The target was a MarR family transcriptional regulator from Sphingomonadales: MTILDDVERFVSRLSPEPVCDDCIAEKLGLSVRQHANHKTRELAGSNGFERRKDPCSLCGGVTKLVIRRH

The starting antibody Fv, with its heavy chain (HC) and light chain (LC) each numbered sequentially: VH: EVQLQQSGAELVKPGASVKLSCKASGYTSPLSDDHWVKQRPGRGLEWIGRIVPFVDWIKYNLKFKSKATLTVDKPSSTAYMQLSSLTSEDSAVYYCARLIYIGGHFKMYWGQGTTLTVSS VL: QAVVTQESALTTSPGETVTLTCRSSTGAIGDDQSVNWVQEKPRHLFTGLIGGRSNRMPGVPARFSGSLIGNKAALTITGAQTEDEAIYFCALQENAPMVFGGGTKLTVL

Computed backbone of the complex, before any changes:
């Protein structure tokens, strides 16, 4: 299983609710060099994945860089 | 509307354990966070920890990591907090609070509190 | 751990506008942080007022508003009422944990 696969599954399980890069990194135990935002940028734009600035559904952050799957 | 009903007051002896409960009714969301908070007179509010049942994600305040254990019974929508090795410092009112994500907004709902008295 | 600081007490009069503030020891409160405001009335009655930053809870009067002012979060009561006499806590959250301020006792005379 790759980190990208883990991120894809986590975001997909929460569909359609948005989750921020910081929550993804913390929940999946990602290091700084693994960078959740690189994985969410790789997912975005296909297969129903969309990135935007919105409240995160998990952490309560108001203006977060989030990803969701339609 | 969301309502949180907490279990009744407890009088316990030092060294014992206690399990407090918080049952939710009304709207429930898979992404709800169950938070627990301690209040002692004149000392404000201390966050104990939270659990997100849908993703099995638990976080503790380090101060409480060896004192409190958070669980949820998902079918009954009931959150639990067990406090172990009780001392007089554990005498307080304990609240559950539920943070619910609705329509892009967070709503915070509070239980009525459970008074715990630890006395010899 | 961040320390969240609030005024310990404020006094106002019915009809006046009062602003309660909430400051973090780690710096300015940013757009990415959630600020929740909670009212405590006698007999441990806790009511959520503001969620996220500015979202009023259902049933909360429009005189309550939440905002960011400079480096702080603020709760403004426009036209204070005698029933607004209470203790007000802010709770700051980013990813967890939640950190509470010490609470502001608001007196309305």
């Amino acid at each position: 299983m790759t980190i990208l696969d883990d991120v894809e599954r986590f975001v997909s399980r929460l569909s359609p609710e948005p989750v921020c890069d910081d929550c993804i990194a913390e929940k999946l135990g990602l290091s700084v060099r693994q960078h959740a935002n690189h994985k969410t940028r790789e997912l975005a734009g296909s297969n129903g994945f969309e990135r935007r600035k919105d409240p995160c559904s998990l952490c309560g952050g108001v203006t977060k860089l989030v990803i969701r799957r339609h | 509307e969301v309502q949180l009903q907490q279990s009744g007051a407890e009088l316990v002896k030092p060294g014992a354990s206690v399990k407090l409960s918080c049952k939710a009714s009304g709207y429930t969301s898979p992404l709800s966070d169950d938070h627990w908070v301690k209040q002692r007179p004149g000392r404000g509010l201390e966050w104990i920890g939270r659990i997100v049942p849908f993703v099995d994600w638990i976080k503790y305040n380090l101060k409480f990591k060896s004192k409190a254990t958070l669980t949820v019974d998902k079918p009954s929508s009931t959150a639990y907090m067990q406090l172990s090795s009780l001392t007089s410092e554990d005498s307080a009112v304990y609240y559950c609070a539920r943070l619910i994500y609705i329509g892009g907004h967070f709503k915070m709902y509070w239980g009525q509190g459970t008074t715990l008295t630890v006395s010899s | 751990q961040a320390v969240v600081t609030q005024e310990s007490a404020l006094t106002t009069s019915p009809g006046e506008t009062v602003t309660l503030t909430c400051r973090s020891s780690t710096g300015a409160i940013g757009d990415d942080q959630s600020v929740n405001w909670v009212q405590e009335k006698p007999r441990h009655l806790f009511t959520g007022l503001i969620g996220g930053r500015s979202n009023r809870m259902p049933g909360v009067p429009a005189r309550f508003s939440g905002s960011l002012i400079g480096n702080k979060a603020a709760l403004t009561i426009t036209g204070a009422q005698t029933e607004d006499e209470a203790i007000y806590f802010c709770a700051l959250q980013e990813n967890a944990p939640m950190v509470f301020g010490g609470g502001t006792k608001l007196t309305v005379l």

All structures and changes in binding described here were predicted by computation, not measured.

The predicted effect of HC L31Q+Y101N was that binding got neither stronger nor weaker. HC Gln31 lay against target Glu17 as the leucine had. HC Asn101 gave up the tyrosine's contact with Glu17 but stayed on target Ser57 and hydrogen-bonded to its backbone, while HC Val55 lost a backbone hydrogen bond to target Lys27. These changes may have offset one another, and the starting sequence remained the working design.

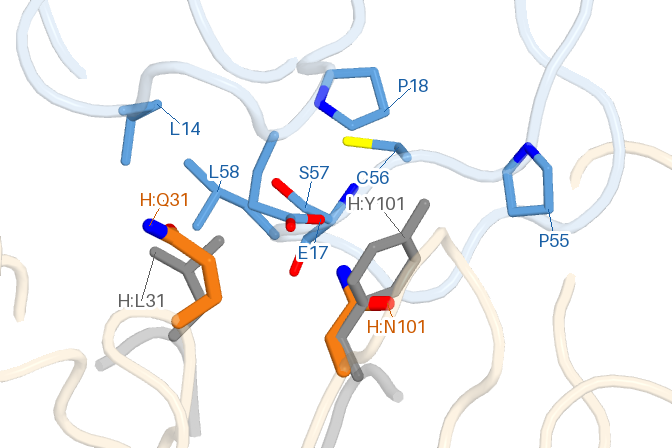
HC L31Q+Y101N near target Glu17 and Ser57, with old side chains in gray, new ones in orange and target residues in blue. In every panel, a dashed line is a polar contact in that particular model; a bond that most other predictions lack is treated as absent in the text.

When LC S34A+N95Q was assessed, the candidate was predicted to perform like the working design. LC Ala34 rested on target Gly60 just as serine had, suggesting that the hydroxyl mattered little. The longer LC Gln95 settled against target Asp22, which asparagine had only grazed. Neither mutation was kept.

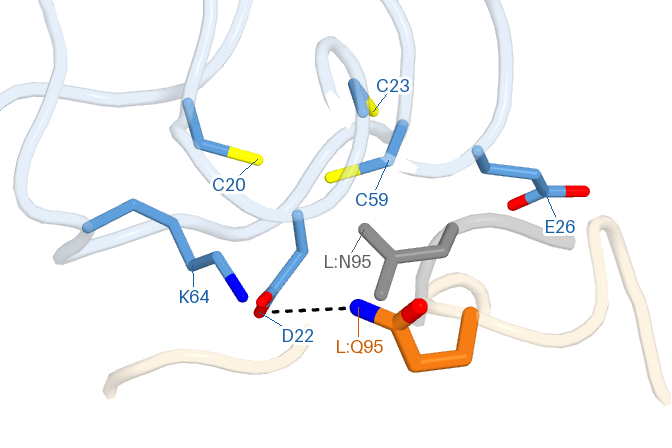
LC N95Q beside target Asp22, Glu26, Cys59 and Lys64.

The computed binding outcome for LC S34R+R53E, compared with the working design, was a loss. LC Ser34 had sat against target Gly60, and LC Arg53 against target Val62. The candidate could not be placed reliably, so its contacts were unknown. Arginine may have been too large beside Gly60, but the charge reversal at LC position 53 could equally have been responsible.

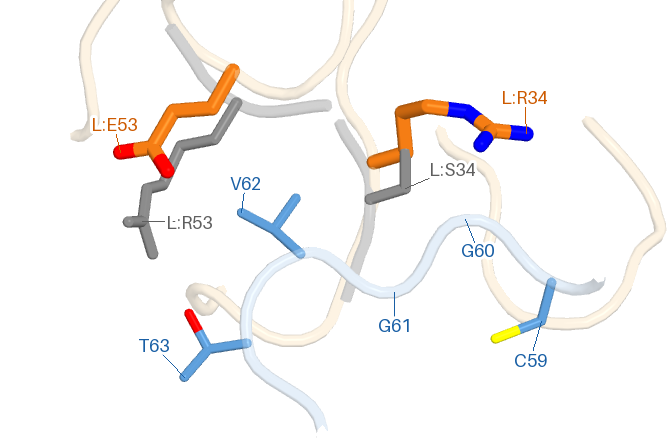
LC S34R+R53E by the target loop containing Gly60 and Val62.

HC F54G+LC D32Y was expected to make binding much weaker. HC Phe54 in CDR-H2 had covered target Arg13 and Leu14, with a backbone hydrogen bond to Arg13, whereas LC Asp32 had only skimmed target Gly61 through Lys64. No dependable pose emerged. Losing a hydrophobic side chain on the target helix was a plausible cost, though the added tyrosine may also have contributed.

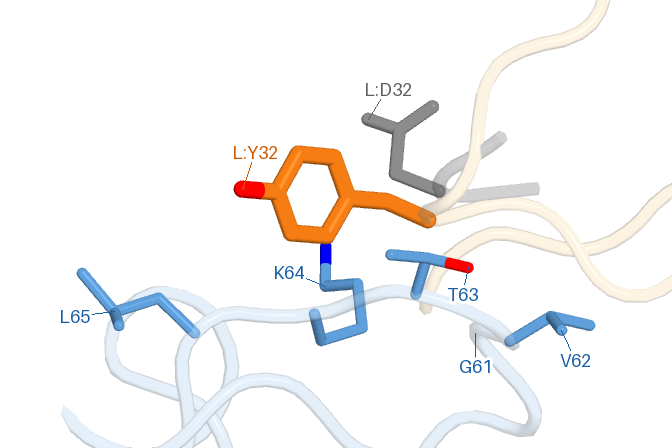
LC D32Y laid onto the earlier pose, near target Gly61, Val62, Thr63 and Lys64.

With HC Y101Q+LC Q93N, the modelled binder performed about as well as the working design, and was not adopted. Its pose, however, was different. HC position 101 left target Glu17 and Ser57 for a faint contact with Arg9, and LC position 93 exchanged packing and a hydrogen bond at target Cys59 for contact with Pro16. The tie therefore said little about what the original site tolerated.

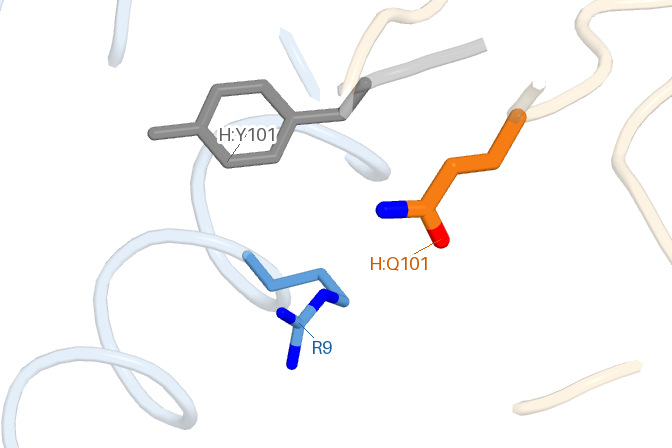
HC Y101Q near target Arg9, with the old binder laid onto the new pose.

For HC F106N+LC S34G, the predicted outcome was a loss in binding. The ring of HC Phe106 in CDR-H3 had lain across target Ser57 and Gly60, and LC Ser34 had also touched Gly60. The candidate's placement was uncertain, but shrinking both side chains may have left this loop with too little support.

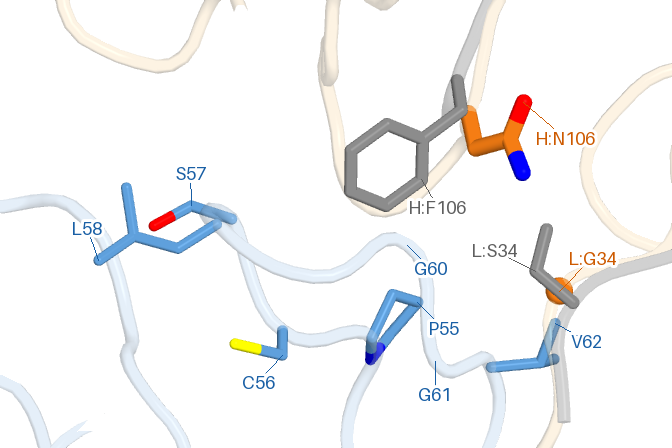
HC F106N+LC S34G laid onto the earlier pose, near target Ser57 and Gly60.

HC G104Y+LC G52A was predicted to give far weaker binding. The glycines had made only glancing contact, HC Gly104 with target Pro55 and LC Gly52 with target Val62, and the candidate had no trustworthy pose. Contacts did not explain so large a drop. Either glycine may have allowed a backbone shape that other residues adopt poorly.

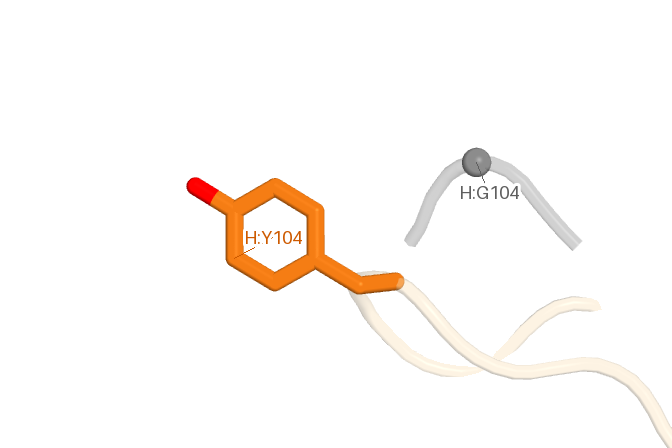
HC G104Y laid onto the earlier pose, with no target residue close enough to be drawn.

On assessment, LC S34G+A96G was predicted to outperform the working design, and it took over that role. LC Gly34 only brushed target Gly60 through Val62, where serine had pressed on Gly60, and LC Gly96 came just within reach of target Cys59, where alanine had made no lasting contact. HC Tyr101 and HC Phe106 gained target Pro55, and LC Asp32 formed a backbone hydrogen bond with target Val62.

In exchange, HC Phe106 left target Ser57, LC Arg53 left target Val62, and LC Asp31 lost its backbone bond to target Thr63. The glycines may have let the loop reseat. Since LC S34G had also appeared in a poorer candidate, its value may have depended on LC Gly96 or on keeping the ring at HC position 106.

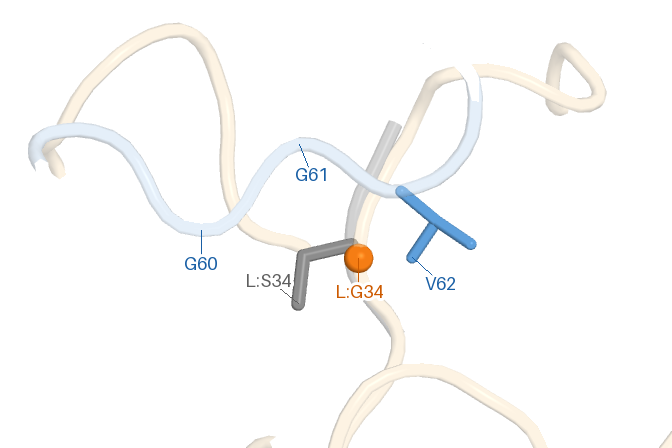
LC S34G beside target Gly60, Gly61 and Val62.

Against this new working design, the computed binding outcome for HC L31F+V52I was a large loss. HC Leu31 had been nestled against target Leu14 and Glu17, and HC Val52 had just reached target Leu58. Both mutations added bulk, so crowding was possible, but no reliable pose was available to show it.

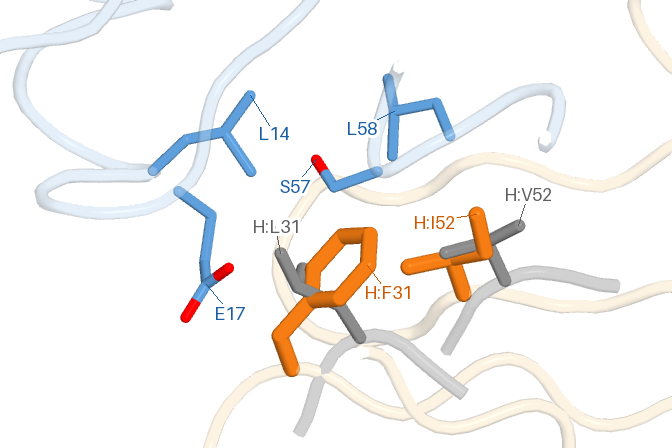
HC L31F+V52I near target Leu14, Glu17 and Leu58.

HC V55F+D56F was expected to weaken binding sharply. HC Val55 had fitted against target Phe10 and Lys27 and made a backbone hydrogen bond to that lysine, which HC Asp56 approached only loosely. The candidate could not be positioned with confidence. Adjacent rings may have overfilled the site, and the mutations also removed a negative charge near Lys27.

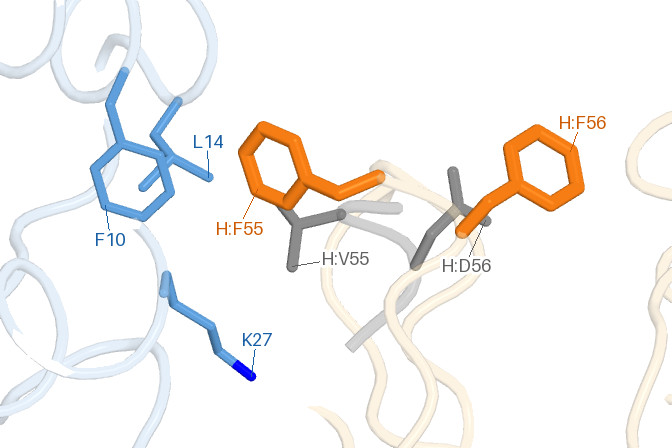
HC V55F+D56F near target Phe10, Leu14 and Lys27.

The candidate carrying HC P30R+Y101F outperformed the working design in prediction and replaced it. HC Pro30 in CDR-H1 had made no persistent contact, whereas HC Arg30 hydrogen-bonded to the backbone of target Arg13, Leu14 and Ser15. These lie at the end of a helix, where exposed carbonyls can suit a positively charged donor.

HC Phe101 kept the tyrosine's contacts with target Glu17, Pro18, Pro55 and Ser57, so the hydroxyl seemed dispensable. HC Phe106 added target Cys56 and Ser57, while LC Gln93 lost its hydrogen bond to target Cys59. Arginine offered the more visible explanation, but neither mutation was tested alone.

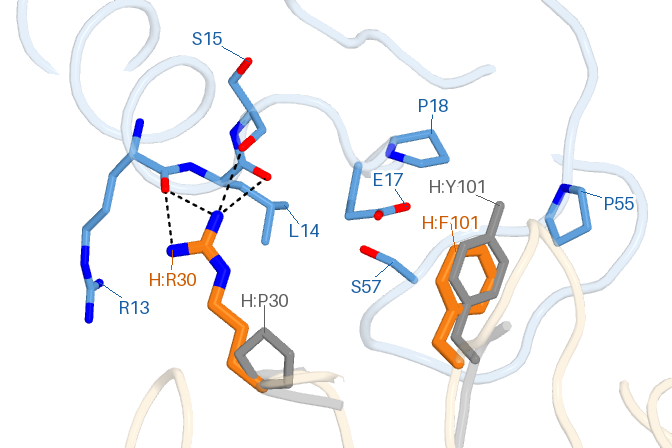
HC P30R+Y101F with target Arg13, Leu14, Ser15, Glu17, Pro18, Pro55 and Ser57.

The modelled binding outcome for HC F101M+F106S was a loss. HC Met101 held on to target Pro55 and Ser57 but not Glu17 or Pro18. HC Ser106 kept none of the ring's contacts with target Cys56, Ser57 and Gly60, and a new contact between HC Leu31 and target Leu58 did not compensate. As with asparagine earlier, a small polar residue at HC position 106 seemed unable to cover the loop.

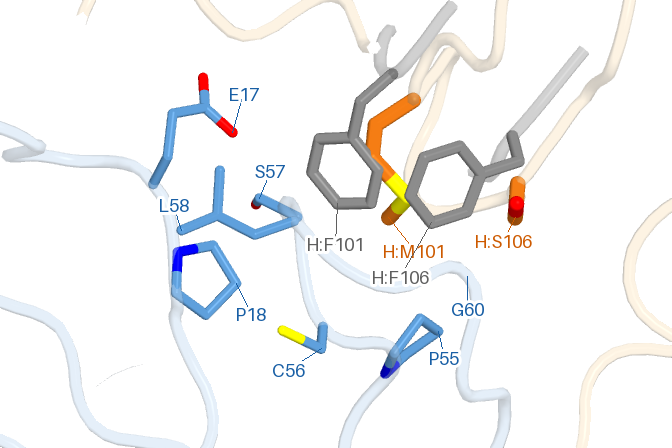
HC F101M+F106S near target Pro18, Pro55, Ser57 and Gly60.

The predicted effect of HC F54L+F106Y was stronger binding, and this candidate became the working design. HC Tyr106 stayed on target Ser57 and Gly60 and added hydrogen bonds to the backbone of Cys56, Ser57, Leu58 and Gly60. A ring tipped with a hydroxyl appeared well suited to covering this loop while meeting its polar main chain.

HC Leu54 no longer packed against target Arg13, but kept the backbone bond to it and the contact with Leu14. HC Val55 shifted from target Lys27 toward Leu14, HC Phe101 reached target Cys56, and LC Gly34 formed a backbone bond with target Gly60. The separate contributions of the two mutations remained unknown.

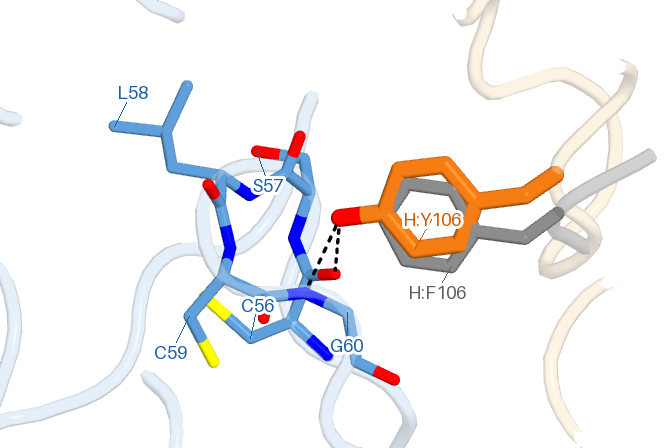
HC F106Y beside the target loop from Cys56 to Gly60.

Assessed next, HC L31F+V55I was predicted to underperform the working design. HC Phe31 touched target Leu14, Glu17 and Leu58, as leucine had. HC Ile55 kept target Phe10 and Leu14 and traded contact with Arg13 for a backbone bond to Lys27. New interactions included a salt bridge from HC Asp56 to target Arg13, but HC Leu54 lost target Leu14, HC Trp57 lost target Cys23, and HC Tyr106 lost its bond to target Cys56. The added bulk may have unsettled these neighbors.

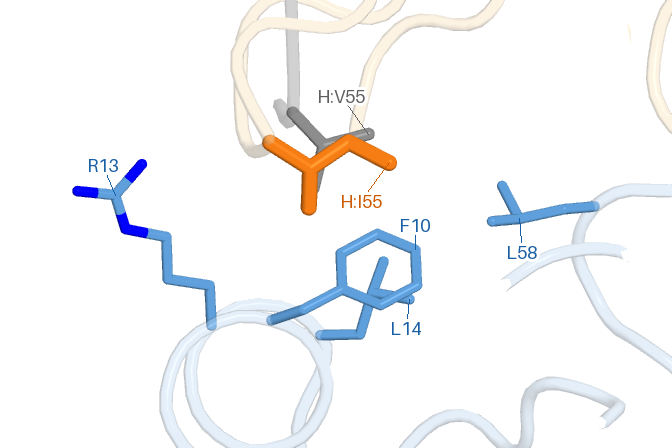
HC V55I among target Phe10, Arg13, Leu14 and Leu58.

For LC D31E+G34Y, the computed outcome was a large loss in binding. LC Glu31 kept the backbone bond to target Thr63, but not aspartate's packing there or its bond to Val62. LC Tyr34 leaned on target Gly60 in place of glycine's backbone bond, and HC Tyr106 lost its bonds to target Cys56 and Gly60. Together with the earlier arginine candidate, this suggested little room at LC position 34.

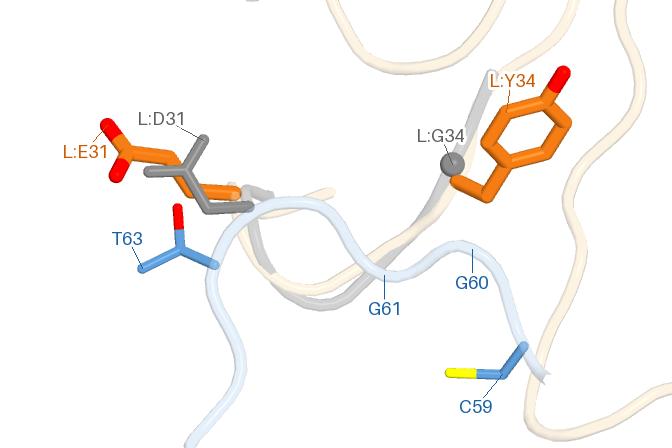
LC D31E+G34Y beside target Gly60, Gly61 and Thr63.

HC L31F+LC Q93S was expected to leave binding weaker. HC Phe31 kept target Leu14 and Leu58 but lost Glu17. LC Ser93 scarcely reached target Cys59, whereas glutamine had lain against Cys59 and Gly60, and the backbone bonds from LC Gly34 and LC Gly96 to that loop disappeared. HC Asp56 paired with target Arg13 and LC Asn95 met target Asp22, without making up the difference. Every candidate with HC Phe31 had fared worse, though always with a second mutation.

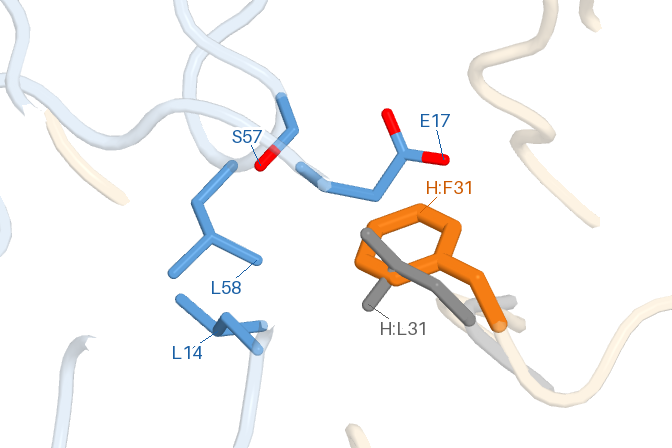
HC L31F near target Leu14, Glu17, Ser57 and Leu58.

The candidate with HC L54W+W57E was predicted to fall far short of the working design. HC Leu54 had engaged target Arg13 and Leu14, and HC Trp57 had spanned target Cys23, Glu26, Lys27 and Leu58. No credible pose was found. Glutamate would remove that broad cover and put a negative charge near Glu26, while tryptophan may have been too large at HC position 54.

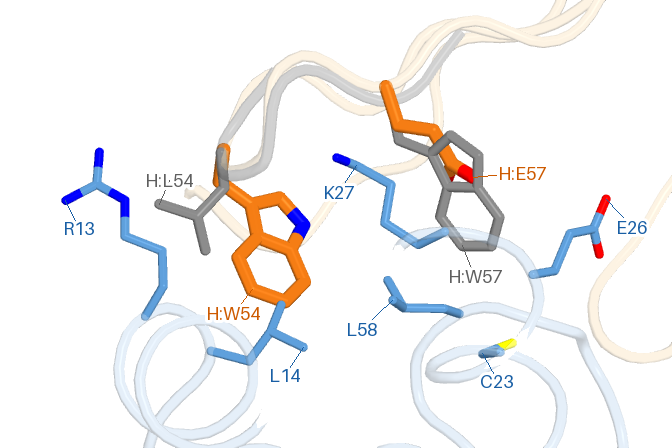
HC L54W+W57E laid onto the earlier pose, near target Arg13, Leu14, Cys23, Glu26, Lys27 and Leu58.

The best design carried HC P30R+F54L+Y101F+F106Y and LC S34G+A96G. It was predicted to bind far better than the start, with moderate confidence in the modelled interface: VH: EVQLQQSGAELVKPGASVKLSCKASGYTSRLSDDHWVKQRPGRGLEWIGRIVPLVDWIKYNLKFKSKATLTVDKPSSTAYMQLSSLTSEDSAVYYCARLIFIGGHYKMYWGQGTTLTVSS VL: QAVVTQESALTTSPGETVTLTCRSSTGAIGDDQGVNWVQEKPRHLFTGLIGGRSNRMPGVPARFSGSLIGNKAALTITGAQTEDEAIYFCALQENGPMVFGGGTKLTVL

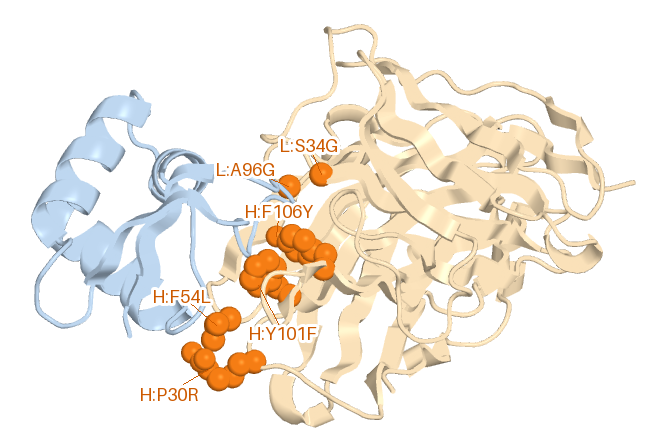
The final complex, with the target in pale blue, the binder in pale orange and side chains that differ from the start as orange spheres.

The predictions favored close engagement of the target's Pro55–Thr63 loop, largely through its backbone, although all preferences were inferred from paired mutations. Tyrosine at HC position 106 supplied both cover and hydrogen bonds, while phenylalanine at HC position 101 bridged the loop and target Pro18. Glycines at LC positions 34 and 96 bonded to the main chain of target Gly60 and Cys59, supported by LC Asp31, LC Gln93 and HC Arg50.

On the target's helices, the predictions favored HC Arg30 as a donor to the Arg13–Ser15 backbone and modest aliphatic residues around Leu14, namely HC Leu31, Leu54 and Val55. HC Trp57 provided broad cover over target Cys23, Glu26 and Lys27, and HC Lys59 formed a salt bridge with Glu26. The like charges of HC Lys74 and target Arg13 remained close together, an untested weakness.

The predictions argued against extra bulk at HC positions 31 and 55 or LC position 34, glycine or tryptophan at HC position 54, small polar residues at HC position 106, an acid at HC position 57, and replacing HC Gly104 and LC Gly52 together.